# Substitutions in an antibody against a LigD-like protein

The target is a DNA polymerase ligase (LigD)-like protein from Pseudokineococcus, or possibly one domain of it.

Target sequence: MRPSFVLHDHRRPTHHLDLRLEEDGVLRSWALPRGLPGRAGDRRLAVAVPDHDLDHLAYEDDDKSVADTGWWEEHSRDERRLVLTLHGRGAPRRYALVRTSRDWLLLLTTQQP

Starting antibody Fv, with heavy (HC) and light (LC) chains each numbered sequentially: VH: QVQLVQSGAEVKKPGSSVKVSCKASGGTLSKLFNSWVRQAPGQGLEWMGWIIPFSGTANYAQKFQGRVIITADESSNTAYMELNSLKSEDTAVYYCAKYVKVKGPDGKRYSTLYLAIWGQGTMVTVSS VL: DIVLTQTPLSLPVSLGDQASISCRSSQSLLSIQGNNYLHWYLQKPGQSPKLLIYKASNRLSGVPDRFSGSGSGTDFTLKISRVEAEDLGVYFCSQTIQFPPVTFGAGTKLELK

The predicted pose of the binder on its target:
Amino acid sequence: MRPSFVLHDHRRPTHHLDLRLEEDGVLRSWALPRGLPGRAGDRRLAVAVPDHDLDHLAYEDDDKSVADTGWWEEHSRDERRLVLTLHGRGAPRRYALVRTSRDWLLLLTTQQP
Amino acid sequence: QVQLVQSGAEVKKPGSSVKVSCKASGGTLSKLFNSWVRQAPGQGLEWMGWIIPFSGTANYAQKFQGRVIITADESSNTAYMELNSLKSEDTAVYYCAKYVKVKGPDGKRYSTLYLAIWGQGTMVTVSS
Amino acid sequence: DIVLTQTPLSLPVSLGDQASISCRSSQSLLSIQGNNYLHWYLQKPGQSPKLLIYKASNRLSGVPDRFSGSGSGTDFTLKISRVEAEDLGVYFCSQTIQFPPVTFGAGTKLELK
């Protein structure tokens, strides 16, 4: 089984992205106020938000649309770091999701698949 | 108004393969999910798998893992289900299905994951 | 996999009767967000299934108000207040709280006495 992901483009309260990863029957979710990192060295805030129902994979309304979707794979994980690849519409992109004292950071890794 | 139109009935020998097509008309193939469900004669419904046509990502029920391949072609607005190594117990009507937007309490339409629109079905008969 | 058990398997009626169909789930269908992911379909003879009720109690647009769904958690009911000839066929419940796979009940055949 390949666990699903969705990246939502969300316009309220302000424009941001939401990253959602299927795990254990729910969508683990982070708000990305400044979007995805575009280059190695970019660090983007990721705010953990409550888990969502799996039905949210397809969810769209006037303020929220699917920007990308597909499957994800885990490469490594500990309590402070998750290294994963998103397999969406374009080329696969590998990220590190790193916990800080208050929030998370999303980084594009230097080595890409 | 969206309709899913499937390819015609097929008669197959055991050990062969079948590929059923499902074309969306009056709208677009869902960019999120298209599902395949089968129904053996006089039996209930059995979910086989789905595809996200947008990315080409497919997931399968464990029973069919290794025998089923689900694909989609956005340019032709068509999804496909291929079932390999056919056995007599694979004799069934094969349906494609997709979700529809629903009207919420606020009057706005939302996308969600229900099998609201089904194709007409494709009978596949496997006999020696 | 979640098992859905429908009762009865056959329900003979006269036109104008009230009909009641039960679906019981092996696991709760109530999500972390408070949604019941149980849906009802009707398959008329020679036709593909059609969705009637989604998330336990919501009628799809165009479905007559004589159809109502109720229940939560593991026990769900579909009621038809006054059966009409066009209501005859096989009713299936289905769950989407956990997938793959989506699972279905075995069906309840609503038929004339």
């Amino acid at each position: 089984m390949r666990p699903s992901f969705v990246l939502h483009d969300h316009r309220r309260p302000t424009h941001h992205l939401d990253l959602r990863l299927e795990e254990d029957g729910v969508l683990r979710s982070w708000a990305l106020p400044r979007g995805l990192p575009g280059r190695a060295g970019d660090r983007r805030l990721a705010v953990a938000v409550p888990d969502h129902d799996l039905d949210h994979l397809a969810y769209e309304d006037d303020d929220k649309s699917v920007a990308d979707t597909g499957w994800w794979e885990e490469h490594s994980r500990d309590e402070r770091r998750l290294v994963l690849t998103l397999h969406g519409r374009g080329a696969p992109r590998r990220y590190a999701l790193v916990r800080t004292s208050r929030d998370w950071l999303l980084l594009l890794t230097t080595q890409q698949p | 108004q969206v309709q899913l139109v499937q390819s015609g009935a097929e008669v197959k020998k055991p050990g062969s393969s079948v590929k059923v097509s499902c074309k969306a008309s009056g709208g677009t193939l869902s960019k999120l999910f298209n599902s395949w469900v089968r129904q053996a004669p006089g039996q209930g419904l059995e979910w086989m798998g789905w595809i996200i046509p947008f990315s080409g990502t497919a997931n399968y029920a464990q029973k069919f893992q290794g025998r089923v391949i689900i694909t989609a072609d956005e340019s032709s607005n068509t999804a496909y289900m291929e079932l390999n190594s056919l056995k007599s117990e694979d004799t069934a009507v094969y349906y494609c299905a997709k979700y529809v937007k629903v009207k919420g309490p606020d009057g706005k339409r939302y996308s969600t994951l229900y099998l609201a629109i089904w194709g007409q079905g494709t009978m596949v008969t496997v006999s020696s | 996999d979640i098992v859905l058990t429908q009762t009865p398997l056959s329900l003979p009626v006269s036109l104008g009767d009230q009909a009641s169909i039960s679906c019981r789930s092996s696991q709760s269908l109530l999500s972390i967000q408070g949604n019941n992911y149980l849906h009802w379909y009707l398959q008329k003879p020679g036709q593909s299934p059609k969705l009637l009720i989604y998330k336990a109690s919501n009628r799809l647009s165009g479905v007559p108000d004589r159809f109502s769904g109720s229940g939560s958690g593991t026990d769900f009911t579909l009621k038809i207040s006054r059966v009409e000839a066009e209501d005859l066929g096989v009713y299936f419940c289905s769950q989407t709280i956990q997938f793959p796979p989506v699972t279905f009940g075995a069906g309840t055949k609503l038929e004339l006495k």

All structures and outcomes here are computed, not measured.

## HC leucine 113 to tyrosine

Problem: HC Leu113, in CDR-H3, rests against target Asp55 and Ala58, and its backbone hydrogen-bonds to Asp55. Is the tyrosine variant worth synthesizing for tighter binding?

Solution: No, it is predicted to bind far worse than the baseline, our starting design. Tyrosine contacts target Leu54, Asp55 and Leu57 but loses the backbone bond. The ring may be too bulky to sit as leucine does.

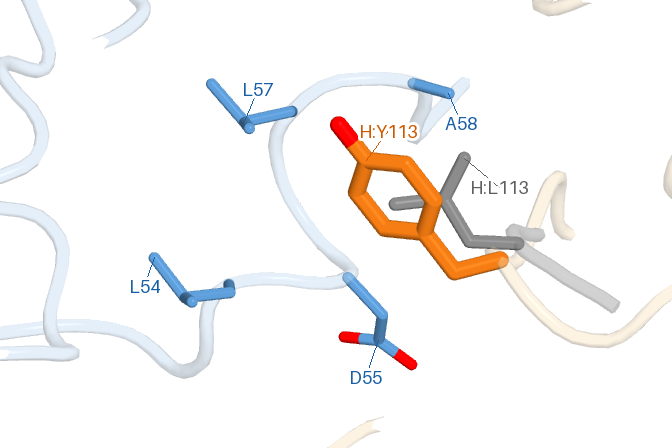
HC leucine 113 (gray) to tyrosine (orange), with target Leu54, Asp55, Leu57 and Ala58 in blue. The close-ups each come from a single predicted structure, whose polar contacts are dashed; a bond that most other predictions lack is treated as absent in the text.

## HC phenylalanine 54 to arginine

Problem: HC Phe54, in CDR-H2, lies against target Asp68, Thr69 and Arg89, with a backbone hydrogen bond to Arg89. Is arginine expected to enhance or reduce affinity?

Solution: It is expected to reduce it sharply. The packing disappears, as do salt bridges from HC Lys31 to target Glu60 and HC Glu74 to target Arg89. Trading a nonpolar ring for a positive charge beside Arg89 probably explains the damage.

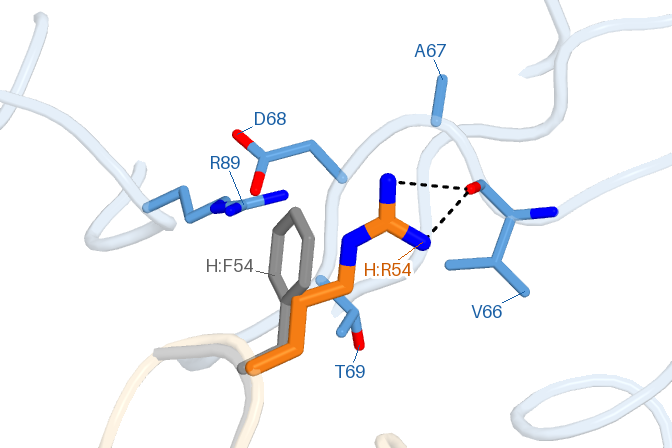
HC phenylalanine 54 to arginine, with target Asp68, Thr69 and Arg89.

## LC serine 31 to aspartate

Problem: LC Ser31, in CDR-L1, hydrogen-bonds to target Asp53. Would an aspartate variant lose its grip?

Solution: Yes, its predicted grip loosens greatly. No reliable bound structure emerges, but repulsion between neighboring carboxylates is a plausible cause.

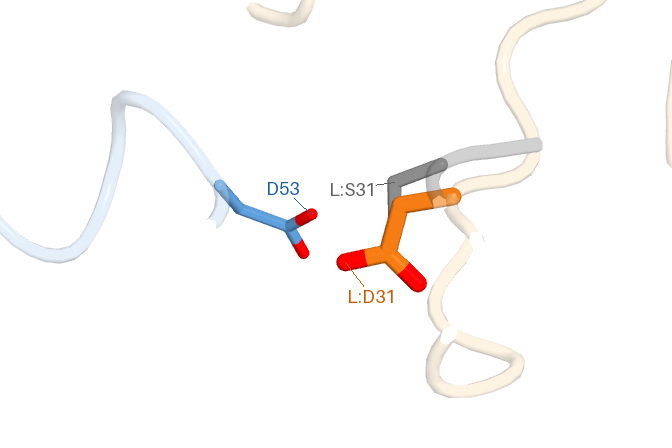
LC serine 31 to aspartate, overlaid on the baseline pose beside target Asp53.

## LC phenylalanine 99 to aspartate

Problem: Consider aspartate in place of LC Phe99, a CDR-L3 residue that sits against target Leu54. Does it raise, lower or preserve binding?

Solution: It lowers predicted binding drastically, and the variant cannot be placed with confidence. Aspartate presumably strips away a hydrophobic contact while bringing negative charge near target Asp55.

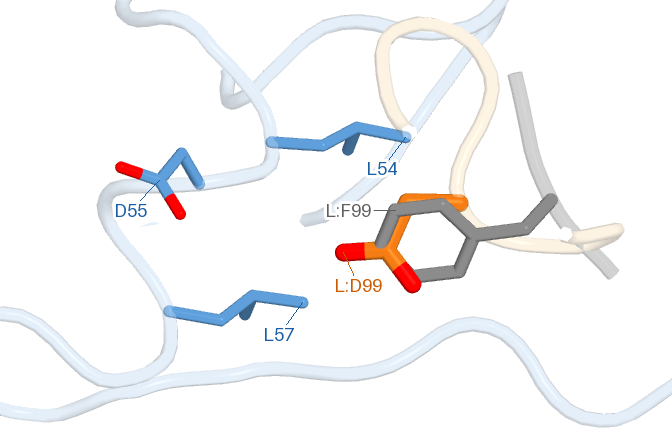
LC phenylalanine 99 to aspartate, overlaid on the baseline pose with target Leu54, Asp55 and Leu57.

## HC serine 111 to lysine

Problem: HC Ser111, in CDR-H3, shares a backbone-to-backbone hydrogen bond with target Glu60. Would lysine hurt how the antibody sticks?

Solution: Yes, it is predicted to hurt badly. Lysine forms a salt bridge with Glu60, but the backbone bond goes. A flexible charge pair may be a poor replacement for a bond that holds the loop in position.

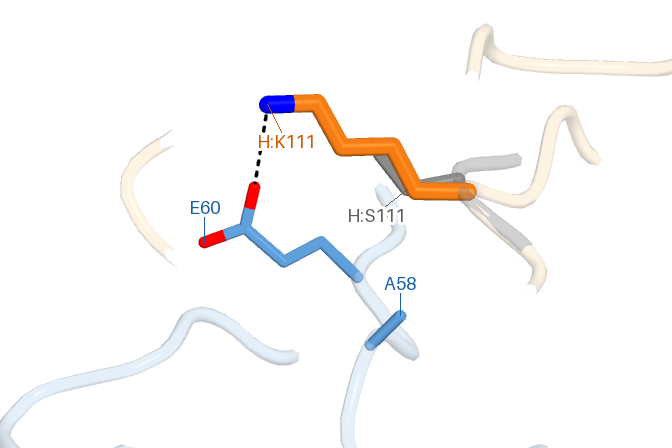
HC serine 111 to lysine, with target Ala58 and Glu60.

## HC serine 55 to aspartate

Problem: HC Ser55, in CDR-H2, hydrogen-bonds to the backbone of target Thr69 and nestles against Gly88. How does aspartate change affinity?

Solution: Predicted affinity falls steeply, with no trustworthy pose to inspect. Serine's hydroxyl can donate a hydrogen bond and aspartate normally cannot, which may matter so close to the target's backbone.

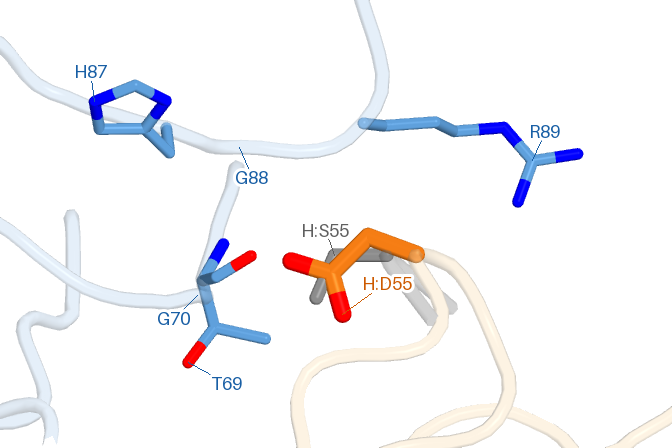
HC serine 55 to aspartate, overlaid on the baseline pose with target Thr69, Gly88 and Arg89.

## HC tyrosine 110 to arginine

Problem: HC Tyr110, in CDR-H3, leans on target Tyr59 and Asp61. Is the arginine variant worth making for tighter binding?

Solution: Probably not; predicted binding is about the same, so tyrosine stays. Arginine leaves Asp61 but still contacts Tyr59 and adds a hydrogen bond to it, apparently an even trade.

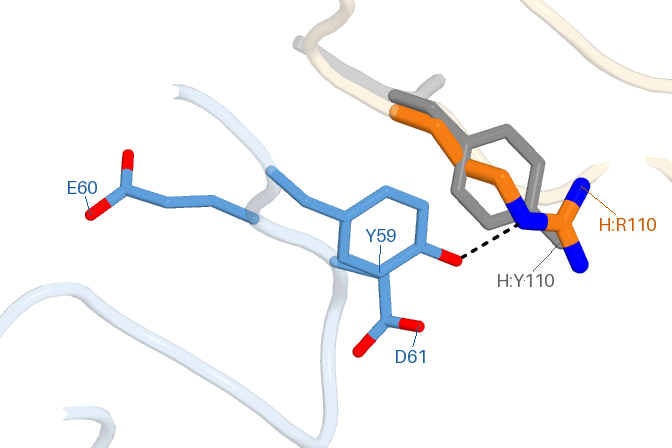
HC tyrosine 110 to arginine, with target Tyr59, Glu60 and Asp61.

## LC serine 31 to glycine

Problem: LC Ser31 offers its hydrogen bond to target Asp53. Is glycine expected to enhance or reduce affinity?

Solution: It is expected to enhance it, and this variant becomes the baseline. Glycine hardly reaches Asp53, and LC Asn35 also loses its bond to that residue. However, the backbone of LC Ile32 now bonds to Asp53, and LC Phe99 gains contact with target Leu57. Glycine may let the loop settle closer without adding a repelling charge.

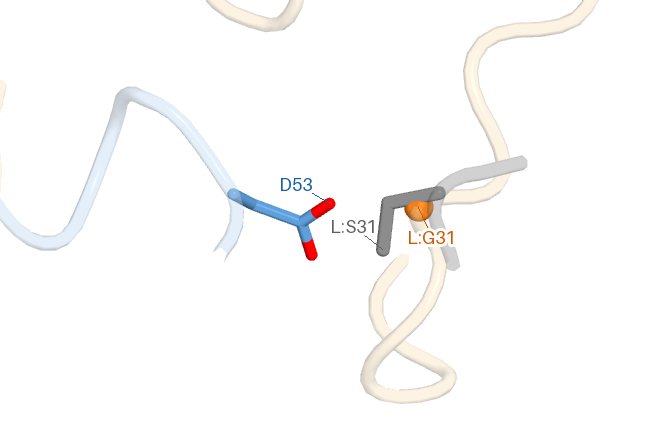
LC serine 31 to glycine, beside target Asp53.

## HC leucine 113 to lysine

Problem: HC Leu113 touches target Asp55 and Ala58 and makes a backbone bond to Asp55. Would a lysine variant lose its grip?

Solution: Yes, the modelled grip is far weaker, and no dependable pose is found despite the acidic neighbor. Together with the tyrosine result, this suggests the site prefers a compact nonpolar side chain.

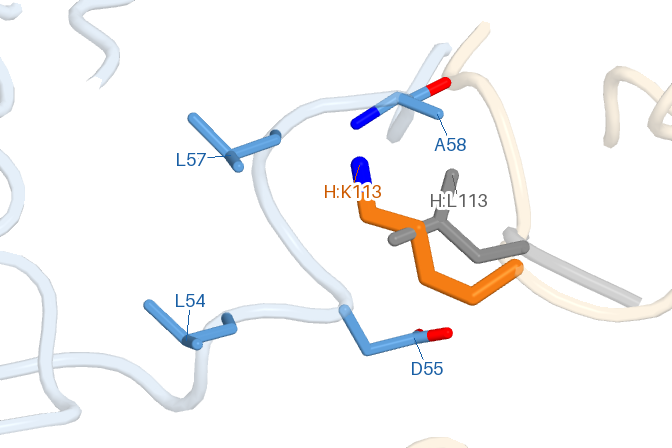
HC leucine 113 to lysine, overlaid on the baseline pose with target Leu54, Asp55, Leu57 and Ala58.

## HC phenylalanine 54 to leucine

Problem: Consider leucine for HC Phe54, which covers target Asp68, Thr69 and Arg89 and bonds to Arg89 through its backbone. Does it raise, lower or preserve binding?

Solution: It roughly preserves predicted binding, and the baseline keeps phenylalanine. Leucine still rests on Asp68 and Arg89, though the Thr69 contact and backbone bond go. Nonpolar bulk seems to matter more here than aromaticity.

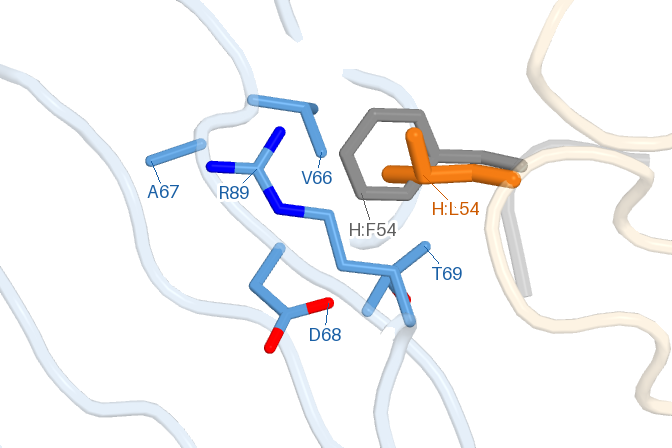
HC phenylalanine 54 to leucine, with target Asp68, Thr69 and Arg89.

## HC arginine 109 to asparagine

Problem: HC Arg109, in CDR-H3, only grazes target Glu60, Asp61 and Asp62. Would asparagine hurt how the antibody sticks?

Solution: No, little effect is predicted, and the substitution is not kept. Asparagine stays just as peripheral, so the arginine's charge probably contributes little.

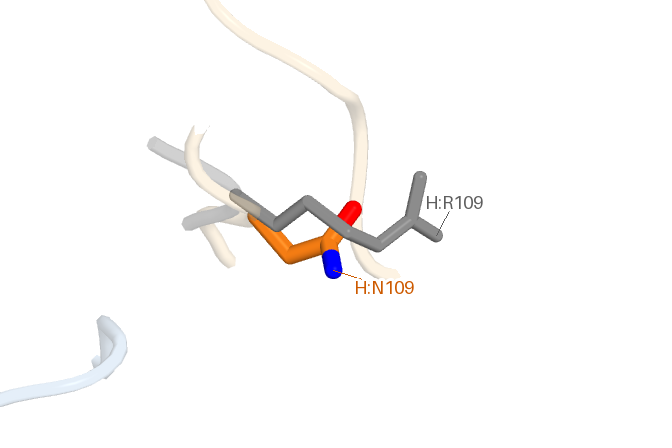
HC arginine 109 to asparagine, with no target residue near enough to show.

## LC isoleucine 32 to glycine

Problem: LC Ile32, in CDR-L1, fits against target Asp51 and His52, and its backbone bonds to Asp53. How does glycine change affinity?

Solution: Computed affinity drops heavily, and the pose becomes uncertain. Glycine removes the packing side chain and, next to LC Gly31, may leave the loop too floppy.

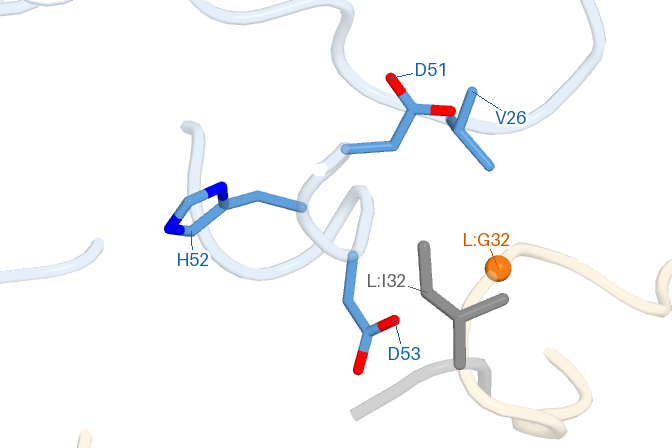
LC isoleucine 32 to glycine, with target Val26, Asp51, His52 and Asp53.

## LC tyrosine 37 to arginine

Problem: LC Tyr37, in CDR-L1, hydrogen-bonds to target Asp53 and contacts both Asp53 and Asp55. Is the arginine variant worth synthesizing for tighter binding?

Solution: No, it is predicted to bind worse. Arginine forms salt bridges with both aspartates, and HC Thr112 and LC Thr96 gain hydrogen bonds to Asp55. Yet Asp55 loses its salt bridge with LC Lys55 and its bond to the HC Leu113 backbone. Arginine seems to displace existing partners that suit the site better.

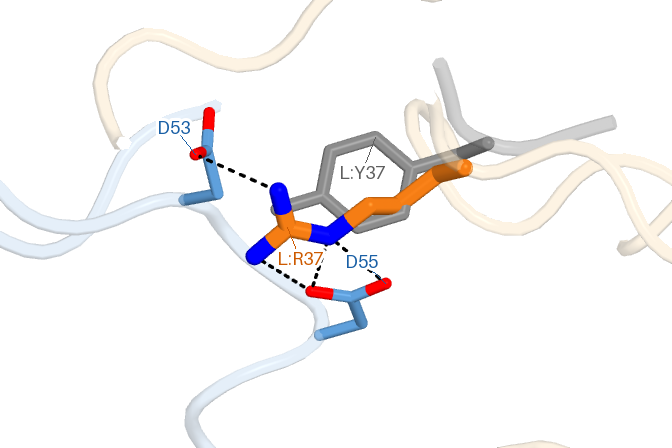
LC tyrosine 37 to arginine, with target Asp53 and Asp55.

## HC asparagine 59 to lysine

Problem: HC Asn59, in CDR-H2, makes only glancing contact with target Met1, Arg2 and Ser4 in the baseline. Is lysine expected to enhance or reduce affinity?

Solution: It is expected to enhance it, making this the new baseline. Lysine hydrogen-bonds to Ser4 and the Arg2 backbone and forms a salt bridge with target Glu22. Its length likely reaches new partners without costing other contacts.

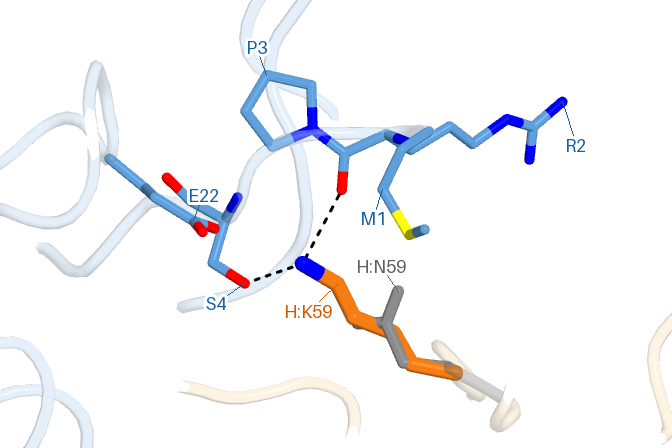
HC asparagine 59 to lysine, with target Arg2, Ser4 and Glu22.

## HC phenylalanine 54 to asparagine

Problem: HC Phe54 now lies on target Ala67, Asp68 and Arg89, keeping its backbone bond to Arg89. Would an asparagine variant lose its grip?

Solution: Yes, its predicted grip is much looser, so phenylalanine stays. Asparagine scarcely meets Arg89, and neighboring HC Ser55 loses hold of target Thr69 and Gly88. As the arginine and leucine variants also suggest, this loop appears to need a nonpolar anchor.

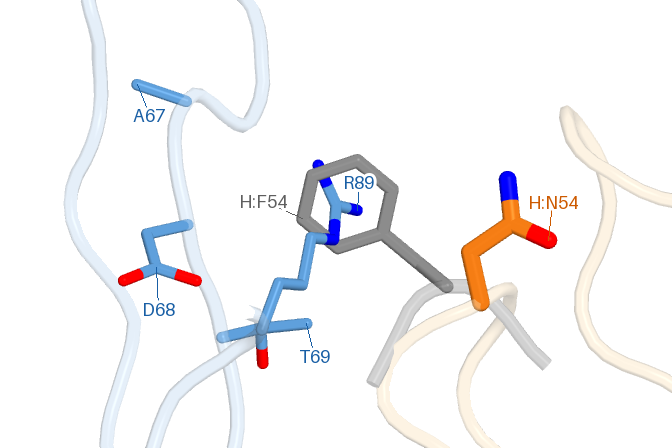
HC phenylalanine 54 to asparagine, with target Ala67, Asp68, Thr69 and Arg89.

## The final design

The best design carries LC serine 31 to glycine and HC asparagine 59 to lysine. It is predicted to bind better than the start, with a confidently modelled interface.

Final sequence: VH: QVQLVQSGAEVKKPGSSVKVSCKASGGTLSKLFNSWVRQAPGQGLEWMGWIIPFSGTAKYAQKFQGRVIITADESSNTAYMELNSLKSEDTAVYYCAKYVKVKGPDGKRYSTLYLAIWGQGTMVTVSS VL: DIVLTQTPLSLPVSLGDQASISCRSSQSLLGIQGNNYLHWYLQKPGQSPKLLIYKASNRLSGVPDRFSGSGSGTDFTLKISRVEAEDLGVYFCSQTIQFPPVTFGAGTKLELK

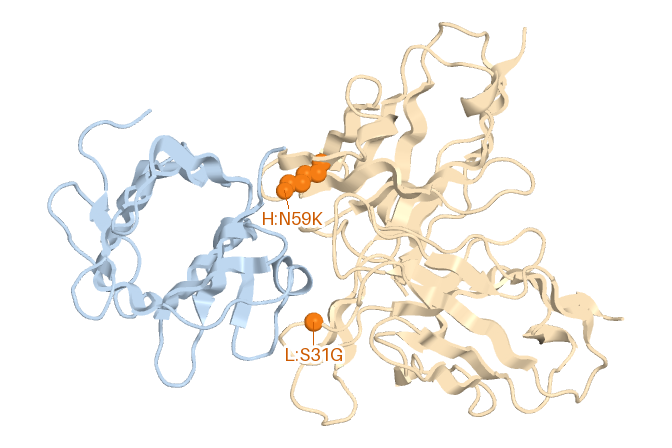
The final complex, with the target in pale blue, the antibody in pale orange and the substituted side chains as orange spheres.

## What this target wants

Around target residues 51 to 58, the predictions favor close packing and hydrogen bonds over added charge. Keep LC Ile32 against Asp51 and His52, LC Tyr37 on Asp53 and Asp55, and LC Phe99 on Leu54 and Leu57. Glycine suits LC 31, and leucine fares better than tyrosine or lysine at HC 113.

Near target Asp68 and Arg89, they favor phenylalanine or leucine at HC 54, with serine at HC 55 to bond to the Thr69 backbone. Lysine at HC 59 is favored for reaching target Arg2, Ser4 and Glu22, while HC 109 and 110 each tolerate the substitution tried.

The predictions argue against aspartate at LC 31, LC 99 or HC 55, glycine at LC 32, and arginine or asparagine at HC 54. They also discourage salt bridges that come at the expense of established hydrogen bonds, as at HC 111 and LC 37.